Engineer: The target is a Salmonella replication protein, or possibly one domain of it: ELSGREVRVLNAIIRLTYGWSKKSDRIANSLIADKTTLKVKHVSAAVLSLAYRNIIILRRIGQTRYIGINTNLDKWAYSKPHCS

The starting design is a 93-residue minibinder: MSKLSLKDLNSQFDEITDQMDKALEALAAGNIKAAFQSADKLQRQIAKFEAAFKKYDKSSKSSRKFLKFLLKILEIMLAQLKKRIAKKEKKSQ

Modelled complex:
């Protein structure tokens, strides 16, 4: 189950990468925060969680971070690890 | 004008994500009825987007494949939203 913040951040990432020619793009946490009206620390946590779930792919080239959506939907984990 | 374009796709996607945000906000406020109404509208918006795309997606394999992928994502997100609303509804009864 995705949290509300995870859903909002994921939607923003999809919008920012949306287009037939874009698989990934340079997306700063501050831009996502601006699009979602979330604080940057909450965006950072959601981005890392989505990457842990294999929903997004984080790739760093030099000091630039690229974010893309993992197109292999079978890899997406909707459950948190069994920690309650 | 019924021609599908990238600008039209972006506009429709923005409306869909706005509706998702409204549903999440309603749920956070404890307004289960408003959350269900938003989710129902969202389901119709996604269906309209899919129907419009299928009608006009003749241009390329890569564009069609990406849009099918995007539709699958939207359906997954709607399902997650509905699960959250149903869970909250049970707690409030």
């Amino acid at each position: 189950e995705l949290s509300g913040r995870e859903v909002r951040v994921l939607n923003a990432i999809i919008r920012l990468t949306y287009g037939w020619s874009k698989k990934s793009d340079r997306i700063a946490n501050s831009l996502i925060a601006d699009k979602t009206t979330l604080k940057v620390k909450h965006v950072s946590a959601a981005v890392l969680s989505l990457a842990y779930r294999n929903i997004i792919i984080l790739r760093r080239i030099g000091q630039t971070r690229y974010i893309g959506i993992n197109t292999n939907l079978d890899k997406w984990a909707y459950s948190k690890p069994h920690c309650s | 004008m019924s021609k599908l374009s990238l600008k039209d796709l972006n506009s429709q996607f923005d409306e869909i994500t706005d509706q998702m945000d409204k549903a999440l906000e309603a749920l956070a406020a404890g307004n289960i009825k408003a959350a269900f109404q938003s989710a129902d509208k969202l389901q119709r918006q996604i269906a309209k987007f899919e129907a419009a795309f299928k009608k006009y997606d003749k241009s390329s394999k890569s564009s069609r494949k990406f849009l099918k992928f995007l539709l699958k994502i939207l359906e997954i997100m709607l399902a997650q939203l509905k699960k959250r609303i149903a869970k909250k509804e049970k707690k409030s009864q």

How does it sit?

Analyst: Every structure and binding effect here is computed, and none is measured. The binder uses its first and third helices. Along helix 1, L6 and N10 meet target Y18, F13 lies against target I14 and R15, and D14 and D21 form salt bridges with target R15 and R8. Along helix 3, F69, I73, I76 and M77 cover a largely hydrophobic target surface that includes L10, I14, L73, W76 and Y78, while Q80 hydrogen-bonds to the backbone of target L2.

Engineer: Would N10→W in the binder disrupt binding?

Analyst: No, predicted binding looks undisturbed. The asparagine meets only target Y18, whereas the larger tryptophan also reaches I14 and G19. Binder L70 and L24 give up contacts with target Y18 and R8, which may offset the gain. The starting design remains the incumbent, the best so far, on which each variant is built.

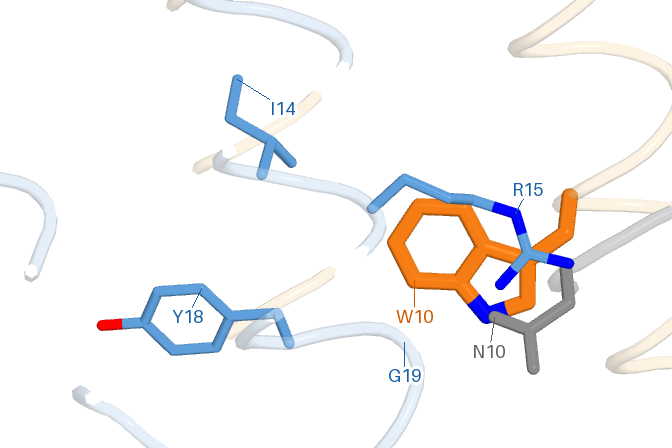
N10→W near target I14, R15, Y18 and G19, with the old side chain gray, the new one orange and target residues blue. Dashes in these pictures mark polar contacts in a single prediction; the description keeps to bonds found in a majority of the models.

Engineer: I'm worried L6→M might wreck binding. Should I be?

Analyst: No, it seems to leave predicted binding alone. Leucine rests on target Y18 and methionine finds no lasting partner, so this helix 1 contact appears dispensable. The incumbent stays.

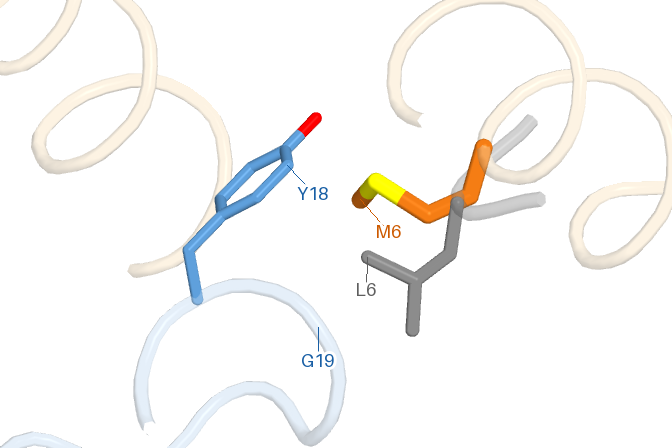
L6→M near target Y18 and G19.

Engineer: Do M20→S, K72→M and Q80→K compromise recognition of the target?

Analyst: Yes, predicted recognition is severely compromised, and the variant is dropped. In the incumbent, M20 grazes target V7 and N11, K72 leans on target L73, and Q80 nestles among target E1, L2 and Y78. The variant has no reliable placement, so its contacts are unknown. Losing glutamine's backbone hydrogen bond is a plausible cause, but the other replacements could contribute.

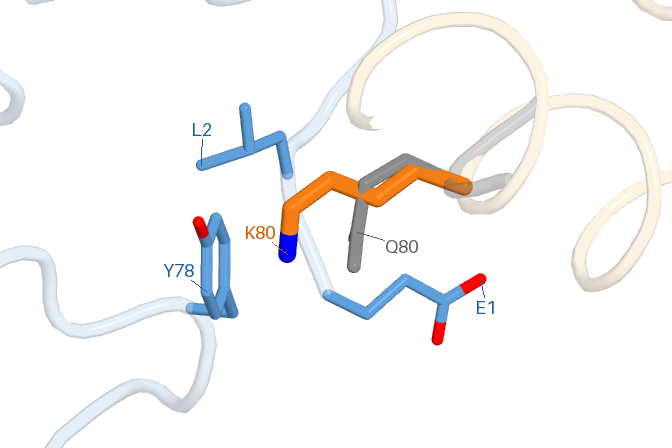
Q80→K near target E1, L2 and Y78, with the variant laid onto the earlier design's pose.

Engineer: Are T17→I, L24→I and F66→Y bad news for binding?

Analyst: No, the prediction is neutral. Tyrosine 66 extends its ring contact from target Y18 to I14 and G19. The binder shifts, however: I17 only brushes target N11, and I24 loses leucine's hold on target G4, V7 and R8. Gains and losses may cancel, and the incumbent stays.

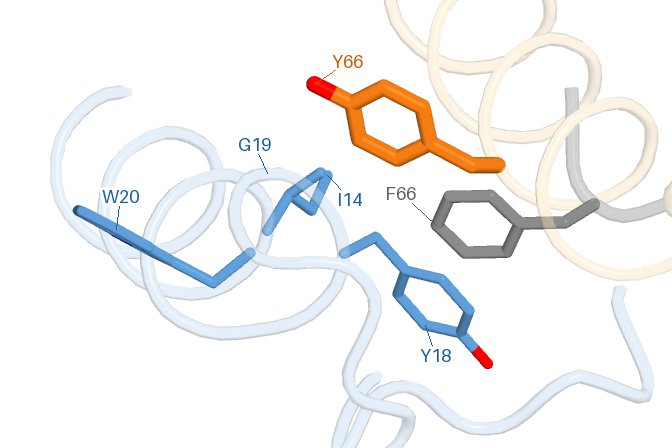
F66→Y near target I14, Y18, G19 and W20.

Engineer: Could I73→R and I76→V cost the binder some of its grip?

Analyst: Yes, the predicted grip loosens drastically, so neither is kept. Binder I73 sits against target I14 and W76, and binder I76 against target Y78. The variant cannot be placed with confidence. Burying arginine's charge among nonpolar groups is probably costly, though the smaller valine isn't cleared.

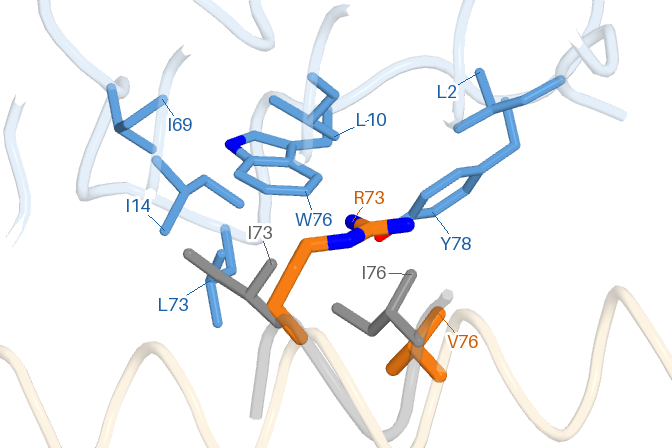
I73→R and I76→V near target L2, L10, I14, I69, L73, W76 and Y78, with the variant laid onto the earlier design's pose.

Engineer: Would M20→V, D21→N and K33→R disrupt binding?

Analyst: No, they enhance predicted binding, and all three enter the incumbent. Valine settles against target N11, which methionine only skims. Position 21 trades its salt bridge with target R8 for a hydrogen bond to N11, and the backbone of binder T17 bonds to N11 too. Position 33, on helix 2, stays clear of the target. A closer fit around that target amide may explain the gain, though no replacement is isolated.

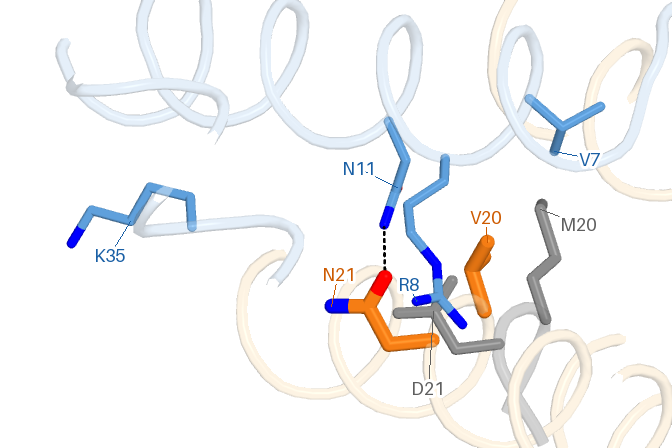
D21→N and M20→V near target V7, R8, N11 and K35.

Engineer: Should I worry that E25→D might wreck binding?

Analyst: No, it should enhance it, according to the prediction. Glutamate hardly meets target R8, while aspartate forms a salt bridge, and the backbone of binder L24 gains a hydrogen bond to the same arginine. The charge is unchanged, so the shorter side chain probably positions it better. D25 is carried forward.

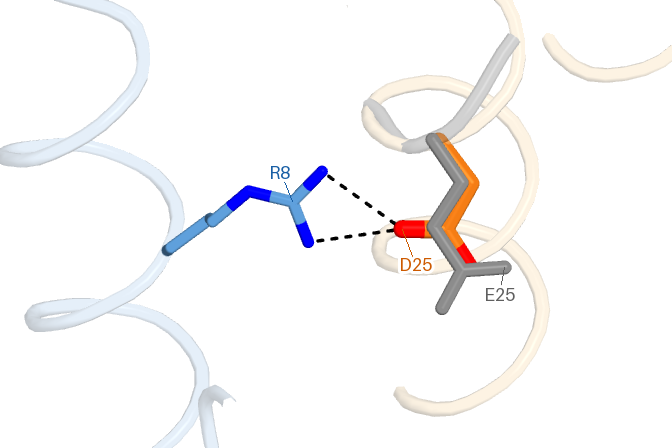
E25→D near target R8.

Engineer: Do D18→K and L70→Y compromise recognition?

Analyst: Yes, predicted recognition is compromised. Lysine forfeits the aspartate's salt bridge with target R15, and position 70, on helix 3, moves its contact from target Y18 to I14. Binder T17 also loses its hydrogen bonds to target N11 and R15. The bulky tyrosine may unseat the helices, but the two effects can't be separated. The incumbent stands.

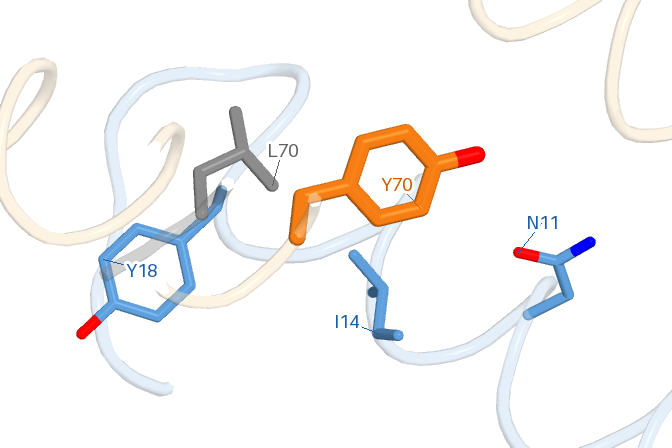
L70→Y near target N11, I14 and Y18.

Engineer: Are T17→A and D18→E bad news?

Analyst: No, predicted binding is about level. Alanine lacks threonine's hydroxyl and loses the hydrogen bond to target R15, but keeps the backbone bond to target N11. Glutamate doesn't preserve the salt bridge with R15. Neither lost bond seems essential, and the incumbent stays.

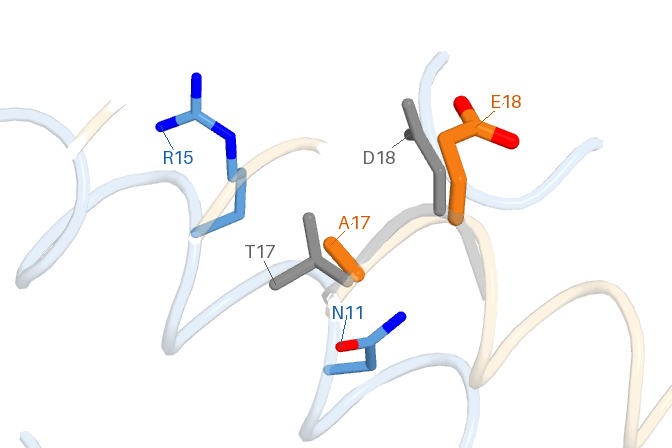
T17→A and D18→E near target N11 and R15.

Engineer: Could L70→T, K72→Q and K82→A loosen the grip?

Analyst: No, the modelled grip stays much as before. Threonine has a fainter contact with target Y18 than leucine, glutamine rests on target L73 as lysine does, and position 82 is away from the target either way. A smaller side chain appears tolerable at 70, but nothing is adopted.

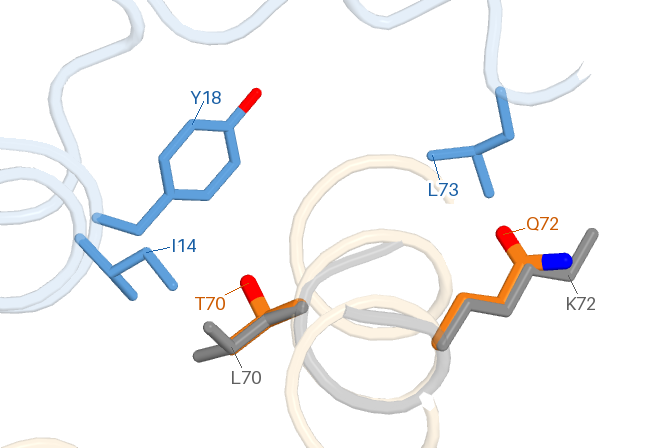
L70→T and K72→Q near target I14, Y18 and L73.

Engineer: Would D14→S, L24→N and I73→Q disrupt binding?

Analyst: Yes, predicted binding is badly disrupted, and the variant is discarded. In the incumbent, D14 pairs with target R15, L24 covers target V7 and R8, and I73 fits against target I14, Y18 and W76. No dependable arrangement emerges for the variant. Both polar replacements at binder 73 accompany a collapse, suggesting it needs a hydrophobic side chain, although neither comes alone.

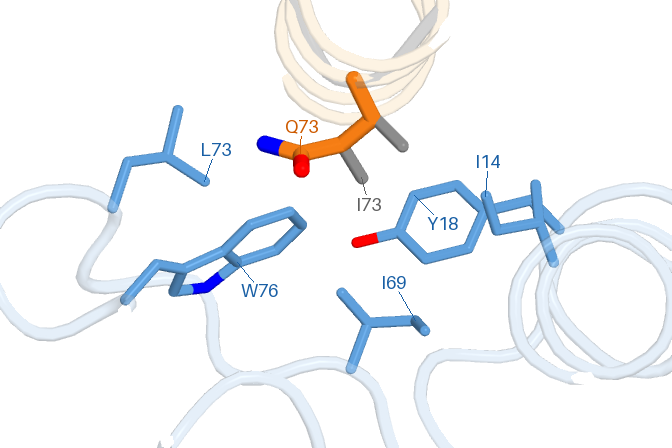
I73→Q near target I14, Y18, I69, L73 and W76, with the variant laid onto the earlier design's pose.

Engineer: I'm worried about A28→D with K72→Q. Should I be?

Analyst: No, they are expected to enhance binding, and both join the incumbent. Alanine scarcely reaches target R8, whereas aspartate forms a salt bridge with it, one helical turn beyond D25. Glutamine keeps the contact with target L73. Since K72→Q also appears in a neutral variant, the added acid is the likelier contributor, though that is an inference.

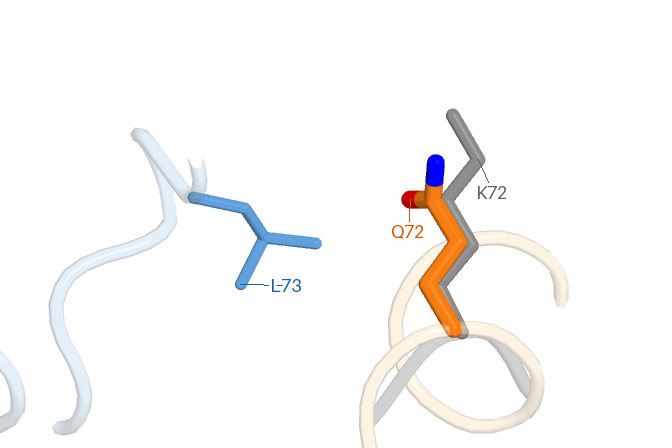
K72→Q near target L73.

Engineer: Does M77→Q compromise recognition?

Analyst: No, predicted recognition is essentially unaffected. Methionine lies against target N11 and I14, while glutamine meets target V7 and hydrogen-bonds to N11. Binder T17 and V20 lose interactions with N11, so the new bond may just substitute for existing ones. M77 stays.

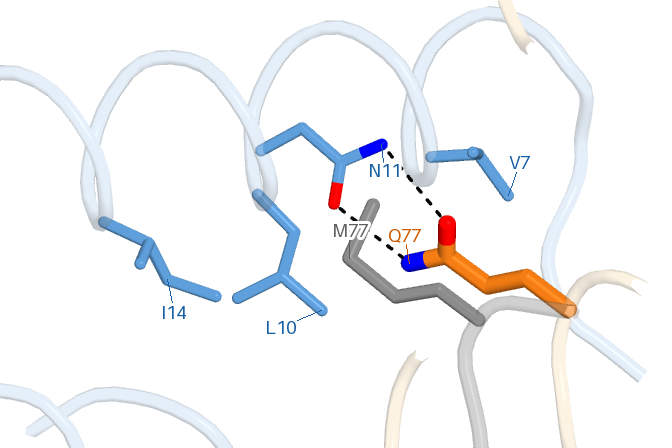
M77→Q near target V7, L10, N11 and I14.

Engineer: Are D18→T, N21→D and I76→F bad news?

Analyst: Yes, predicted binding suffers. Threonine gives up the salt bridge with target R15, while D21 gains one and bonds to target N11. Phenylalanine keeps target W76 and Y78 but exchanges target L73 for L2. The ring might fit less well than isoleucine, but the contacts don't clearly explain the decline. The incumbent holds.

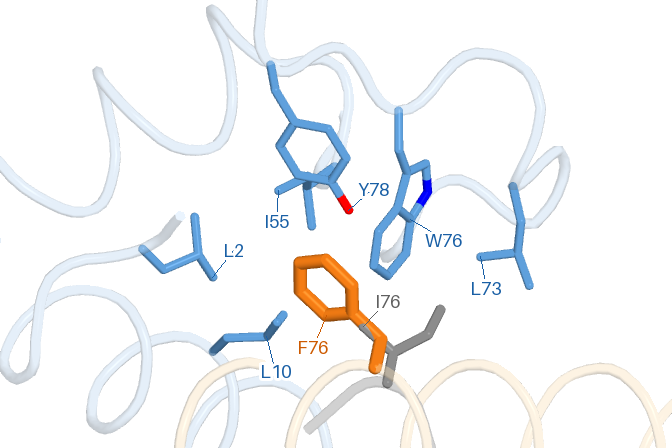
I76→F near target L2, L10, I55, L73, W76 and Y78.

Engineer: Could N10→L and D18→R cost some grip?

Analyst: No, the computed grip is about the same. Position 10 swaps a glancing contact with target Y18 for one with target S21. Arginine replaces a salt bridge with a like charge near target R15, yet no net penalty shows. Charge reversal at 18 therefore seems an insufficient explanation for the decline with D18→K and L70→Y. Neither replacement is kept.

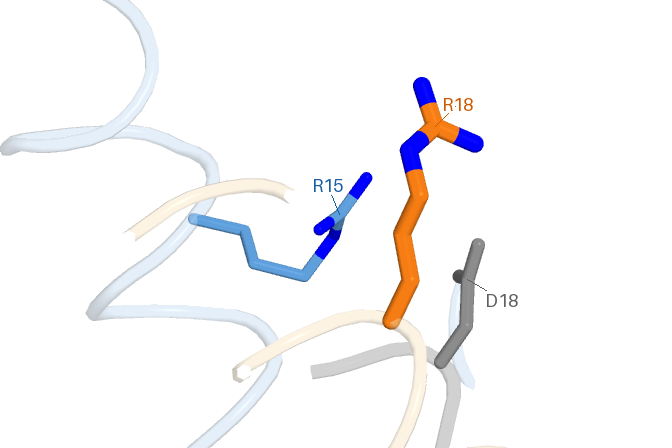
D18→R near target R15.

Engineer: Would V20→I, Q72→L and K83→Y disrupt binding?

Analyst: Yes, predicted binding weakens, so the incumbent stays. Isoleucine still meets target N11, and leucine still meets target L73. Tyrosine lies against target E1 more fully than lysine does, but binder K87 loses its salt bridge to E1, and T17 loses some contact with N11. The larger side chains may displace their neighbors, though none can be singled out.

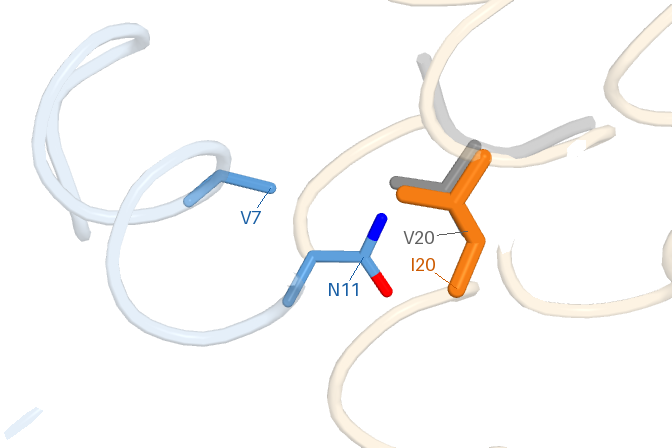
V20→I near target V7 and N11.

Engineer: Should I fear that N21→R, I76→N and R84→V will wreck binding?

Analyst: No, they seem to leave modelled binding alone. Arginine 21 skims target R8 and N11 as asparagine does, and valine 84 retains target S3 and G4. Asparagine 76 loses target L73 but stays against W76 and hydrogen-bonds to Y78, which may explain why a polar group is tolerated there. The incumbent is unchanged.

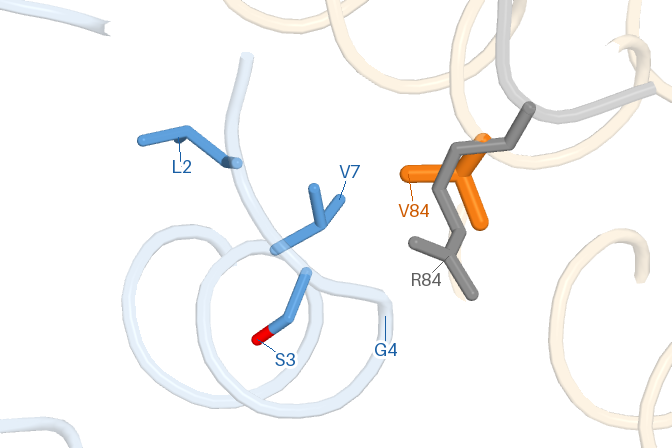
R84→V near target L2, S3, G4 and V7.

Engineer: Do D18→N, F66→T and R84→L compromise recognition?

Analyst: No, predicted recognition improves, and all three are carried forward. Asparagine drops the salt bridge with target R15. Threonine keeps target Y18 but loses S21, and leucine keeps target S3 but loses G4. Binder K87 also comes near the like charge of target K80. These contacts don't account for the improvement.

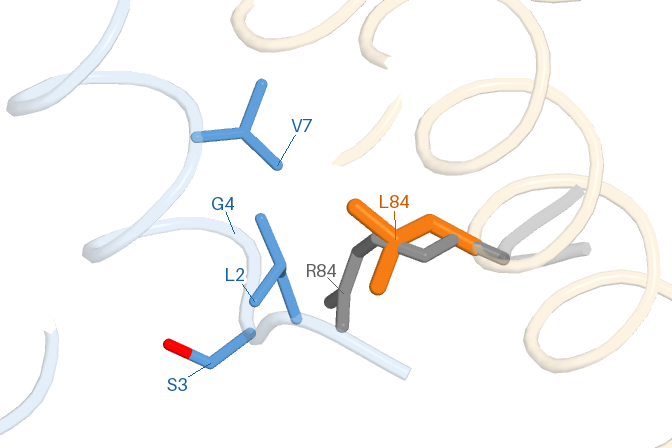
R84→L near target L2, S3, G4 and V7.

Engineer: Are M1→G and L70→V bad news?

Analyst: No, good news: predicted binding rises, and this becomes the incumbent. Position 1, in the binder's terminal loop, has no stable target contact before or after. Valine touches target Y18, as leucine does. A compact hydrophobic group may fit best there, consistent with the neutral threonine variant and the poorer tyrosine one, but M1→G could contribute.

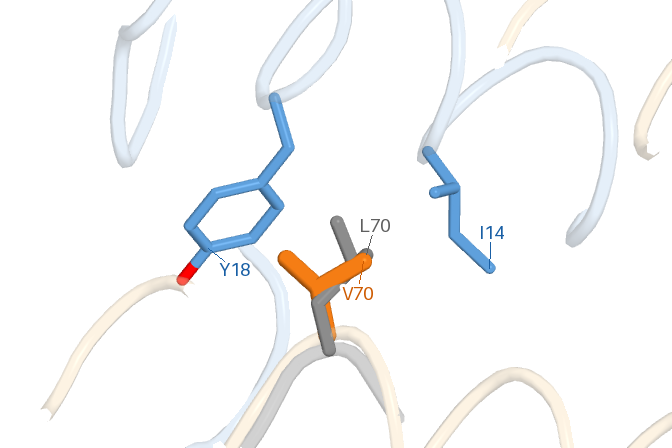
L70→V near target I14 and Y18.

Engineer: Which design is best overall?

Analyst: That last variant, which is predicted to bind far better than the start, with a confidently modelled interface. It carries M1→G, D18→N, M20→V, D21→N, E25→D, A28→D, K33→R, F66→T, L70→V, K72→Q and R84→L.

Its sequence is: GSKLSLKDLNSQFDEITNQVNKALDALDAGNIRAAFQSADKLQRQIAKFEAAFKKYDKSSKSSRKTLKFVLQILEIMLAQLKKLIAKKEKKSQ

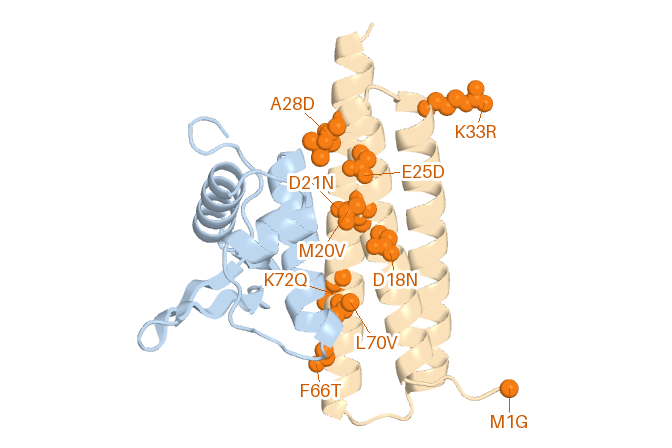
The whole final complex, with the target pale blue, the binder pale orange and side chains that differ from the start as orange spheres.

Engineer: What does this target want from a binder?

Analyst: On helix 1, the predictions favor aspartates at 25 and 28 facing target R8, with L24 alongside; E25→D is the only gain isolated to one replacement. They favor V20, N21 and the backbone at 17 around target N11, and retain F13 against target I14 and R15. An acid at binder 18 is unnecessary.

On helix 3, they favor a hydrophobic face of F69, I73, I76 and M77 over target L10, I14, L73, W76 and Y78, although 76 and 77 tolerate amides that find a hydrogen-bond partner. Compact side chains at 66 and 70 suit target Y18, and Q80 supplies the bond to the backbone of target L2.

Above all, the predictions argue for avoiding polar or charged side chains at binder 73 and lysine at 80, and more mildly for avoiding aromatic rings at 70 and 76. Each of those warnings comes from combined replacements, so the individual blame is inferred.